# Shaping a minibinder against a Mesorhizobium DUF2591 protein

The target is a DUF2591 domain-containing protein from Mesorhizobium, possibly a single domain of it. Its site combines helices, strands and loops, with aromatic side chains lying among acidic ones.

Target sequence: MDWNKRHRGYDMSAADWVALAPNELDSDAVGLWQIIPVGRHEFGLDGEDLATFTRTVLRTLLAKGAIPITGRDKTWVAEHKYGTGPEEIIETVAKVWLSKGMRDPDVRDVWFGTSAVLEE

Starting minibinder, 68 residues: FSENKKYTLEELEAVVIEAAENIDEITKKEQKILMRQFKKVAREHDPSKQPELLAIHAILFQILAALR

Folding the sequences together gives this model.
Amino acid sequence: MDWNKRHRGYDMSAADWVALAPNELDSDAVGLWQIIPVGRHEFGLDGEDLATFTRTVLRTLLAKGAIPITGRDKTWVAEHKYGTGPEEIIETVAKVWLSKGMRDPDVRDVWFGTSAVLEE
Amino acid sequence: FSENKKYTLEELEAVVIEAAENIDEITKKEQKILMRQFKKVAREHDPSKQPELLAIHAILFQILAALR
Repeated sequence: MDWNKRHRGYDMSAADWVALAPNELDSDAVGLWQIIPVGRHEFGLDGEDLATFTRTVLRTLLAKGAIPITGRDKTWVAEHKYGTGPEEIIETVAKVWLSKGMRDPDVRDVWFGTSAVLEE
Repeated sequence: FSENKKYTLEELEAVVIEAAENIDEITKKEQKILMRQFKKVAREHDPSKQPELLAIHAILFQILAALR
């Protein structure tokens, strides 16, 4: 994985993107649609490189205490279908969303958030 | 820009672009407020608007990077 790979439209690297992503968690959620489509289309990643990017972003978010969540009536609720431990969540997300021919996640799919958003 | 205002996608894009153009006048707190507004708009939008939403998000990240 070339962590110096540049964003298509803006002057930042894949490493910069990973470092910035967890900063959103103290006030909001991070959606999977902000991870896989960004890696695939904006950094031009595929195959194992896209998998490494995705796993790294997820690991960073989960290490900060994020869990999978979904939106309902402008609130966030826990999402249990990806598992409950960091490694299970990372493996399940990668298996579902990075399989050959799978569509990109969109805003309706899983997000990741901490207690900062869940108690609202 | 206001934490309580409901923004259309076009209004939000304009506010975020203006913030990037006036980056010397934007604070970290204001960038976080814009990100929160962006997430509210994004959650309620049709998936067909995702390219536009990702473009706005990238601008917000550029602002964040410049402020850090």

The binder's second helix faces target Glu24, Asp26, Asp28, Trp76 and Trp111. Its third helix covers target Tyr10, Trp17 and Leu20, and both helices meet target Trp33. All complexes here are computed models, and all outcomes are predictions drawn from them, not measurements. Each candidate is made from, and compared with, the best design so far, called the incumbent.

## 1. p.Leu64Met

Binder Leu64, late in helix 3, rests against target Leu20 and Asn23. With methionine there, predicted affinity decreases, and the starting design remains the incumbent. No reliable complex emerges, so contacts cannot explain the loss.

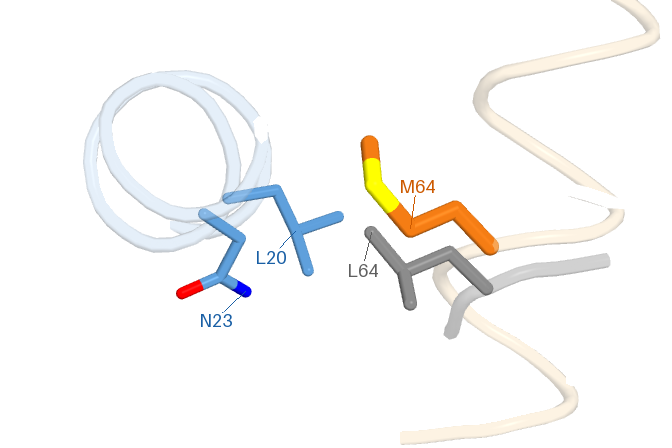
The p.Leu64Met site, with the old side chain in gray, the new one in orange, and target Leu20 and Asn23 in blue. In every panel, a dashed line is a polar contact in that particular model; the discussion ignores those that don't recur across predictions.

## 2. p.Ala58Lys

Lysine replaces binder Ala58, which sits against target Tyr10 from helix 3. Predicted affinity decreases sharply, so alanine stays. The candidate's placement is uncertain, but a long, charged side chain may be hard to accommodate where a methyl group fits.

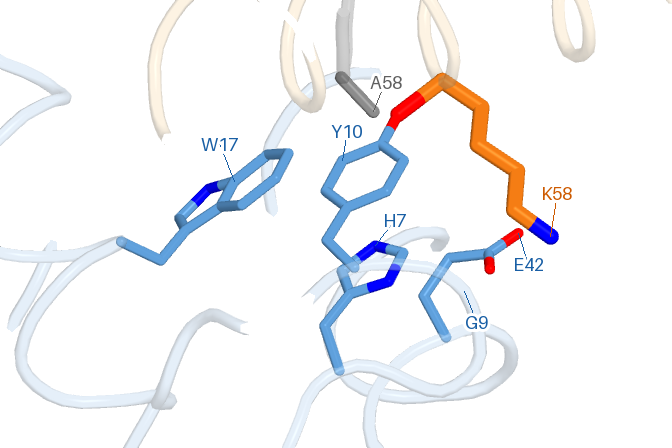
Binder p.Ala58Lys among target His7, Tyr10, Trp17 and Glu42.

## 3. p.Gln62Asp

One helical turn along, binder Gln62 also lies against target Tyr10. Aspartate is expected to reduce affinity greatly and is dropped. No dependable model results; plausibly, a short carboxylate covers the ring poorly and is repelled by nearby target Asp11.

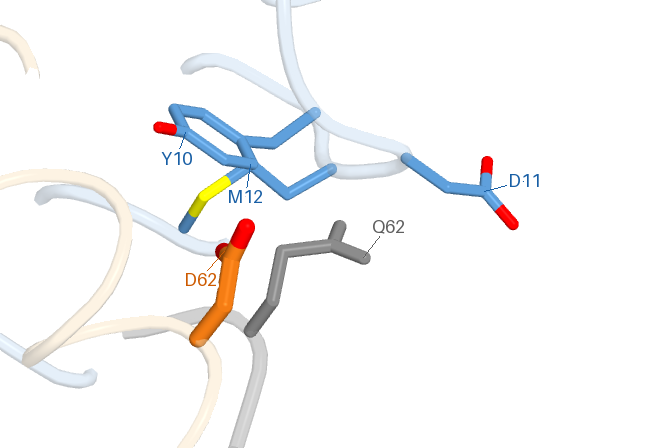
Binder p.Gln62Asp beside target Tyr10, Asp11 and Met12.

## 4. p.Ala58Asn

Binder Ala58, next to target Tyr10, becomes asparagine. Predicted affinity is essentially unchanged, and the incumbent stands. Asn58 keeps the tyrosine contact. Binder Met35 and Phe61 gain contacts with target Ser27 and Met12, respectively, while binder His57 and Ile59 lose theirs with target Trp17 and Tyr10. A compact, neutral amide seems tolerated, with gains and losses perhaps cancelling.

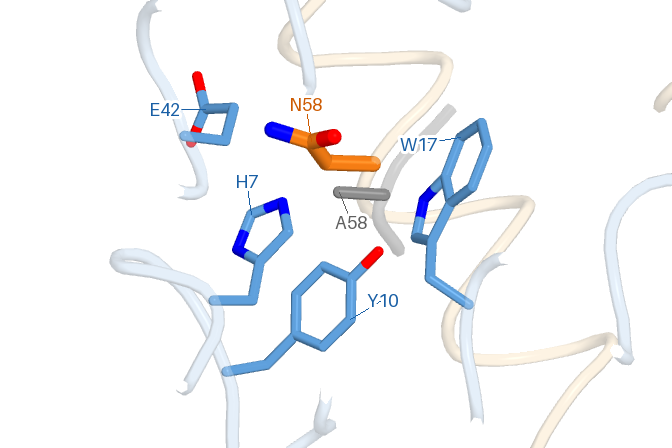
Binder p.Ala58Asn with target His7, Tyr10, Trp17 and Glu42.

## 5. p.Met35Lys

In helix 2, binder Met35 leans on target Glu24. Substituting lysine brings a large decrease in predicted affinity, and methionine is retained. The binding geometry is unresolved. Although opposite charges attract, target Glu24 already pairs with binder Lys39, so another lysine may sacrifice packing for little return.

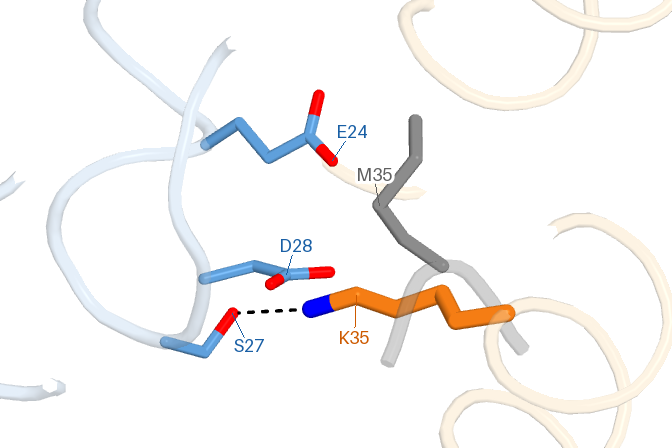
Binder p.Met35Lys near target Glu24, Ser27 and Asp28.

## 6. p.Arg36His + p.Leu54Ser

Binder Arg36 in helix 2 grazes target Ser27, Asp28 and Glu120, while binder Leu54 in helix 3 presses on target Trp33. Together, the mutations are expected to reduce affinity, and neither is kept. Serine probably gives the indole ring less nonpolar cover, though no trustworthy complex confirms this and the effects are not separated.

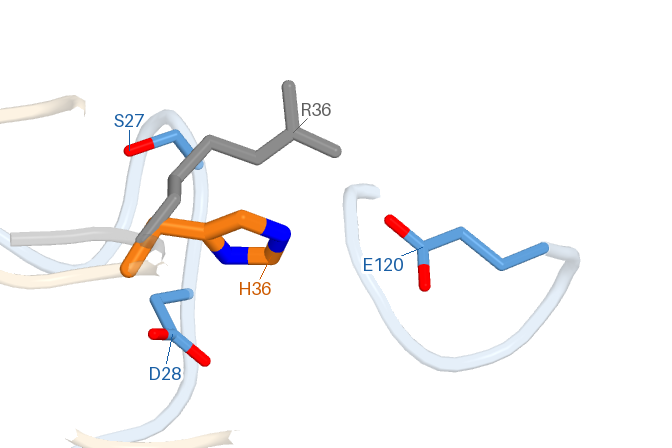
Binder p.Arg36His with target Ser27, Asp28 and Glu120.

## 7. p.Lys6Ala + p.Gln50Lys

Binder Lys6, in a loop, lies near the similarly charged target Lys74. Binder Gln50 in helix 3 contacts target Trp33 and Asp106 and hydrogen-bonds to the backbone of target Pro105 and Val107. Predicted affinity decreases for the pair, leaving the incumbent in place. The new contacts are uncertain, but disrupted hydrogen bonding could outweigh any relief from repulsion.

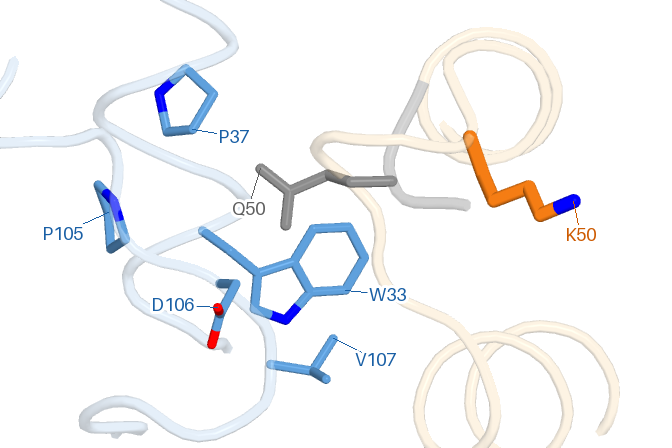
Binder p.Gln50Lys beside target Trp33, Pro105, Asp106 and Val107.

## 8. p.Arg36Val

Valine replaces binder Arg36, which only brushes target Ser27, Asp28 and Glu120. Predicted affinity holds about level, and the mutation is not adopted. Val36 still skims the serine and aspartate, suggesting that this peripheral position needs neither arginine's length nor its charge.

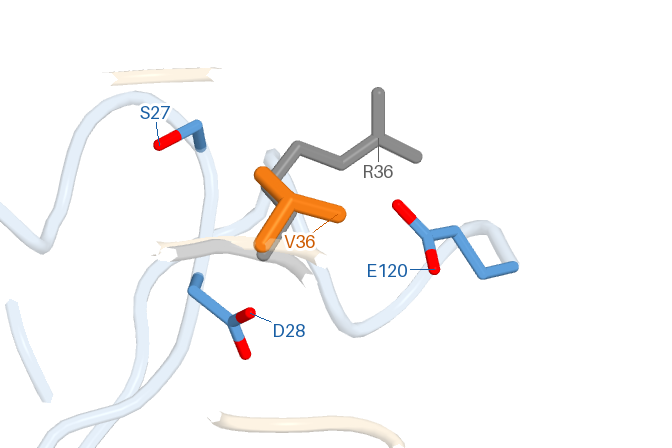
Binder p.Arg36Val near target Ser27, Asp28 and Glu120.

## 9. p.Leu53Val + p.Arg68Gln

Binder Leu53 in helix 3 touches target Trp33, and the binder's terminal Arg68 lies against target Leu20. Predicted affinity increases greatly, making this candidate the incumbent.

Both new residues keep those contacts, and Gln68 adds a hydrogen bond to target Asn23. Binder Lys39 gains a hydrogen bond to target Gln34, while binder Leu54 and His57 reach target Pro37 and Trp33, respectively. Binder Ala42 and Gln50 lose their packing against that tryptophan, and Gln50 its bond to target Val107. The smaller valine may let the helices settle differently while glutamine secures the end, but neither mutation can be credited alone.

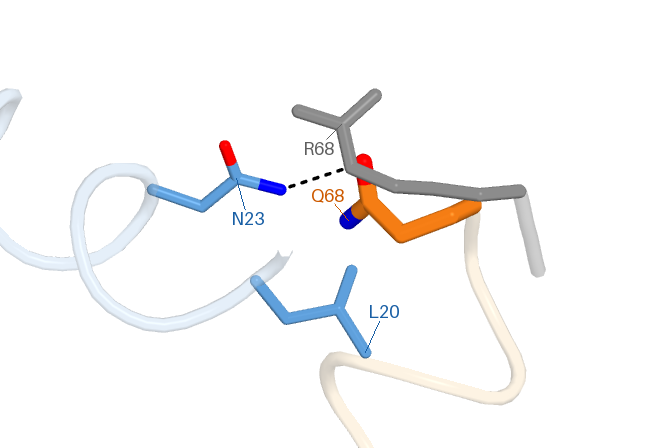
Binder p.Arg68Gln with target Leu20 and Asn23.

## 10. p.Ala42Tyr + p.Arg43Phe

In helix 2, binder Ala42 now lightly touches target Val107. Binder Arg43 lies against target Trp76 and Trp111 and hydrogen-bonds to the backbone of target Thr75. The aromatic pair is expected to reduce affinity severely and is discarded. Without a reliable model, the cause is conjecture: phenylalanine cannot make arginine's hydrogen bond, and tyrosine may crowd the interface.

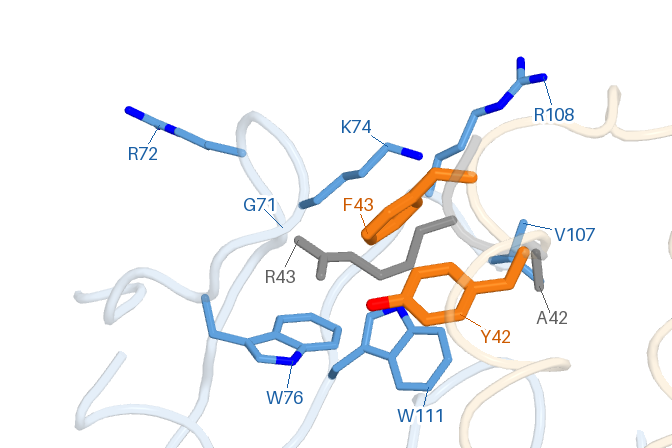
Binder p.Ala42Tyr + p.Arg43Phe among target Trp76, Val107, Arg108 and Trp111.

## 11. p.Ala42Gly

Glycine removes the methyl group of binder Ala42, a marginal neighbour of target Val107. Predicted affinity decreases steeply, and alanine remains. The candidate cannot be placed with confidence, and so faint a contact hardly explains the loss. Glycine's flexibility may instead destabilize helix 2.

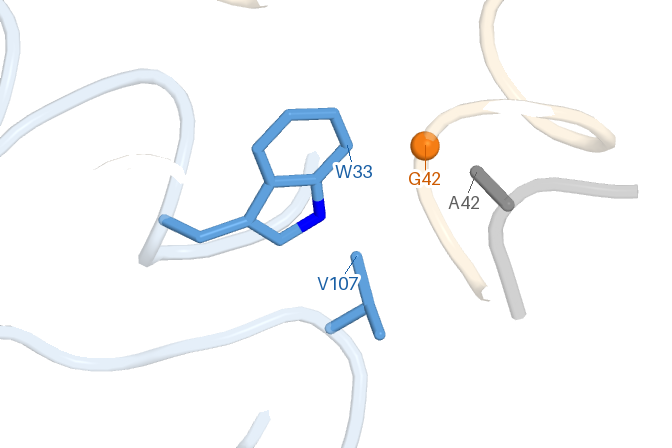
Binder p.Ala42Gly near target Trp33 and Val107.

## 12. p.Gln62Tyr

Binder Gln62, resting on target Tyr10, becomes tyrosine. There is no appreciable change in predicted affinity, so the incumbent stays. Tyr62 keeps the contact and binder Ile59 joins it, but binder Gln68 loses its hydrogen bond to target Asn23. These shifts may offset each other.

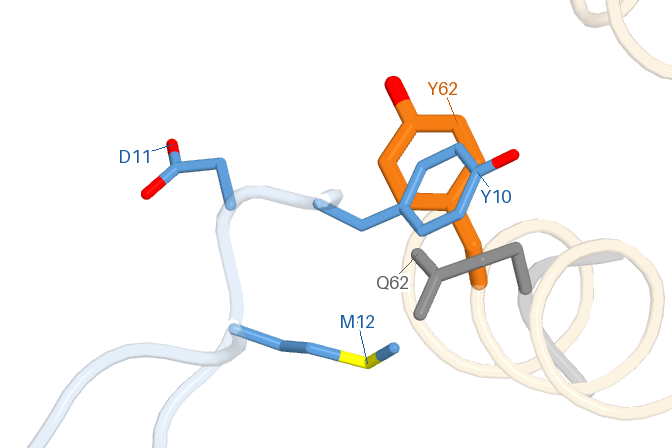
Binder p.Gln62Tyr with target Tyr10, Asp11 and Met12.

## 13. p.Leu64Met

Methionine again replaces binder Leu64 against target Leu20 and Asn23, now in a design carrying Val53 and Gln68. Predicted affinity increases, and the candidate becomes the incumbent. Met64 keeps both contacts and extends to target Glu24. The same mutation fares worse in candidate 1, so its flexible, unbranched chain appears useful only in the altered surroundings.

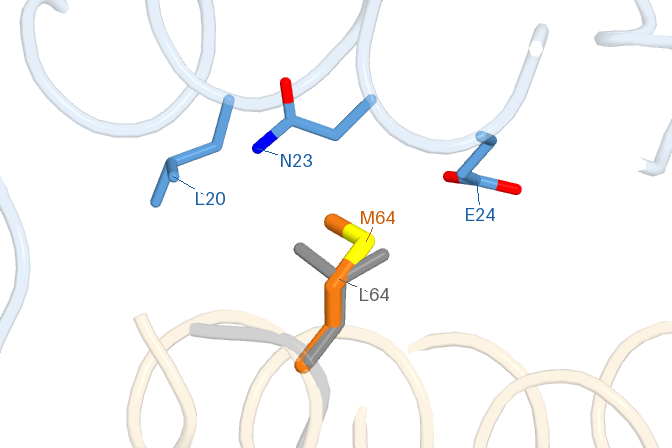
Binder p.Leu64Met beside target Leu20, Asn23 and Glu24.

## 14. p.Lys32Gly + p.Lys39Leu

In helix 2, binder Lys32 and Lys39 form salt bridges with target Asp26 and Glu24, respectively. Lys39 also contacts target Asp28 and Trp111 and hydrogen-bonds to target Gln34 and the Ala29 backbone. The pair is expected to reduce affinity greatly, so both lysines stay. Although the resulting arrangement is uncertain, neither replacement can supply those polar interactions, which likely matters on this acidic surface.

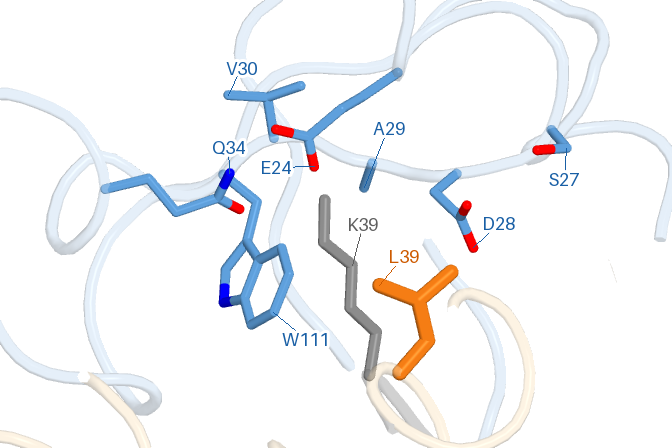
Binder p.Lys39Leu, laid onto the earlier design's pose, with target Glu24, Asp28, Ala29, Gln34 and Trp111.

## 15. p.Pro47Lys + p.Phe61Tyr

Binder Pro47, in the loop before helix 3, meets target Asp106 and Arg108. Binder Phe61, in that helix, nestles among target Met12, Trp17, Leu20 and Ala21. Predicted affinity decreases markedly, and both mutations are dropped.

Lys47 retains only the aspartate contact, while Tyr61 adds a hydrogen bond to target Glu24. Binder Arg43 trades its bond to target Thr75 for a salt bridge with target Asp28, and binder Leu54 and Met64 lose target Pro37 and Asn23, respectively. Losing proline's rigidity or burying a hydroxyl may cost more than the new bonds return.

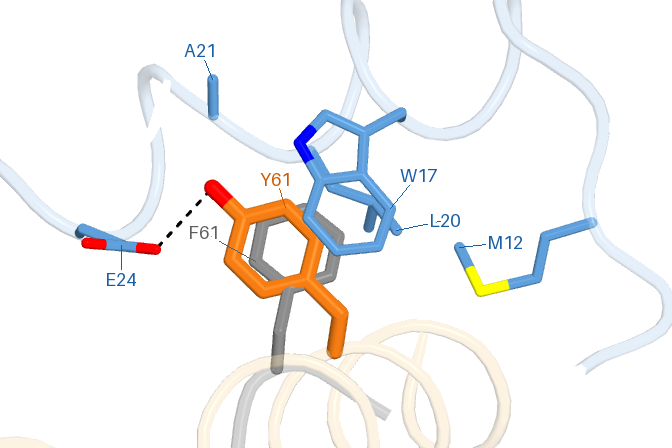
Binder p.Phe61Tyr among target Met12, Trp17, Leu20, Ala21 and Glu24.

## 16. p.Ala20Leu + p.Gln62Tyr

Binder Ala20 in helix 1 has no consistent target contact, while binder Gln62 lies on target Tyr10. This combination is expected to enhance affinity and becomes the incumbent. Binder Leu20 just reaches target Tyr10, and binder Tyr62 spans target Tyr10 and Met12, perhaps improving nonpolar cover of that loop. Tyrosine alone is neutral in candidate 12, so the gain may come from leucine or from cooperation, possibly involving binder Met64.

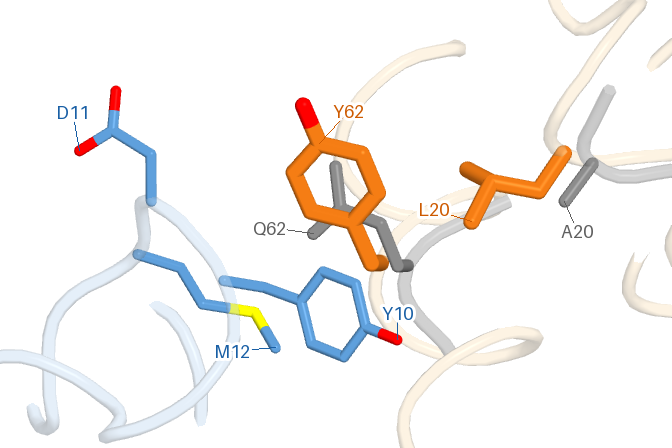
Binder p.Ala20Leu + p.Gln62Tyr with target Tyr10, Asp11 and Met12.

## 17. p.Leu20Met + p.Lys39Trp

Binder Leu20 brushes target Tyr10, while binder Lys39 bonds to target Glu24, Ala29 and Gln34. A large decrease in predicted affinity follows, and the incumbent is retained. No convincing complex is obtained. A bulky, uncharged indole probably suits lysine's polar niche poorly, though methionine may also contribute.

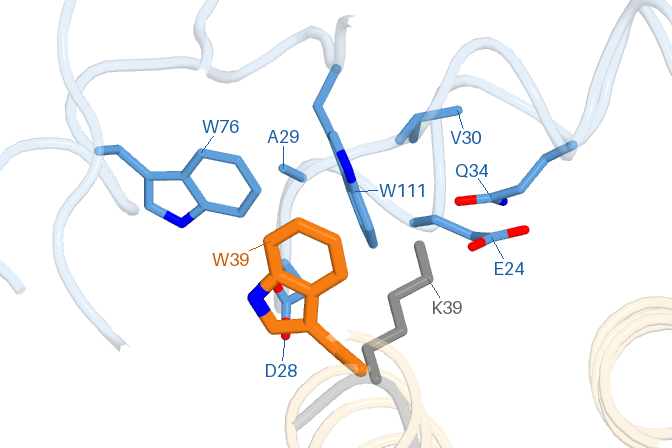
Binder p.Lys39Trp, superimposed on the earlier design's pose, with target Glu24, Asp28, Ala29, Gln34 and Trp111.

## 18. p.Ala58Asp

Aspartate replaces binder Ala58 against target Tyr10. Predicted affinity decreases, so alanine is kept. Asp58 touches that tyrosine and hydrogen-bonds to target His7, but sits near the negative target Glu42. Binder Gln50 loses its bond to target Pro105, and binder Tyr62 its contact with target Met12. Since similarly sized asparagine is tolerated in an earlier background, charge is the likelier problem.

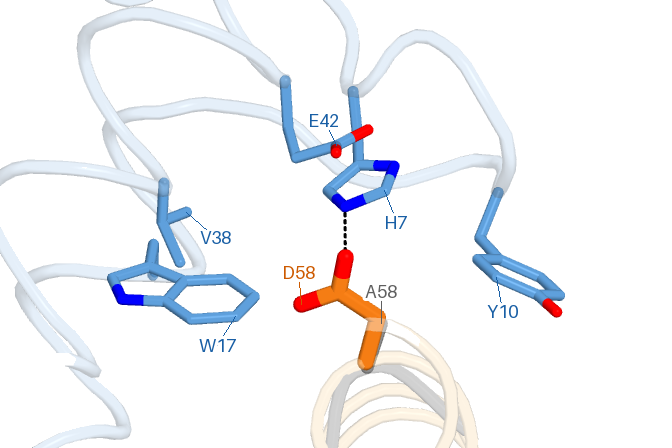
Binder p.Ala58Asp among target His7, Tyr10, Trp17 and Glu42.

## 19. p.His45Gln

Binder His45, in the loop after helix 2, makes glancing contact with target Val107 and Arg108. Glutamine is expected to enhance affinity and is carried forward. Gln45 grazes only the valine, and binder Arg36 loses a salt bridge to target Glu120. These contacts do not explain the gain.

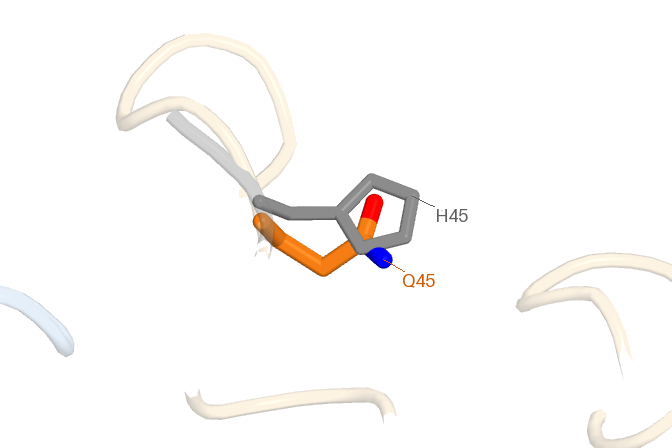
Binder p.His45Gln, with no target residue close enough to be drawn.

## What this target wants from a binder

Candidate 19 is the best overall, with a confidently modelled interface and much higher predicted affinity than the start. It carries p.Ala20Leu + p.His45Gln + p.Leu53Val + p.Gln62Tyr + p.Leu64Met + p.Arg68Gln.

Final sequence: FSENKKYTLEELEAVVIEALENIDEITKKEQKILMRQFKKVAREQDPSKQPEVLAIHAILFYIMAALQ

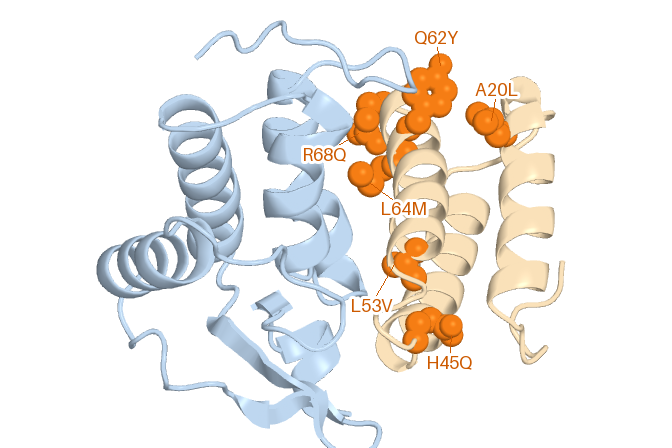
The final complex, with the target in pale blue, the binder in pale orange, and side chains that differ from the start as orange spheres.

Along helix 2, the predictions favor positive binder Lys32 and Lys39 opposite target Asp26 and Glu24, uncharged Met35 between the lysines, and binder Arg43 against target Trp76 and Trp111. Binder Pro47 and Gln50 offer a rigid ring and a hydrogen-bonding amide to the target loop around Asp106. Much of this evidence comes from paired mutations, so individual contributions remain uncertain.

The models also favor nonpolar cover of target Trp33 by binder Phe38, Val53 and Leu54, with binder His57 hydrogen-bonding to target Glu24 and Gln34. Binder Phe61, Met64 and Gln68 gather around target Leu20, with methionine favored only once Val53 and Gln68 are present. Near target Tyr10, the preference is for a small, neutral binder residue at 58 and for binder Tyr62 together with Leu20. Glutamine is preferred at binder position 45 for unclear reasons.

The predictions argue against lysine at binder position 35, charge at 58, aspartate at 62 and glycine at 42. They also disfavor the tested pairs that remove binder Lys39, place aromatic rings at 42 and 43, or add polarity at 54 or 61.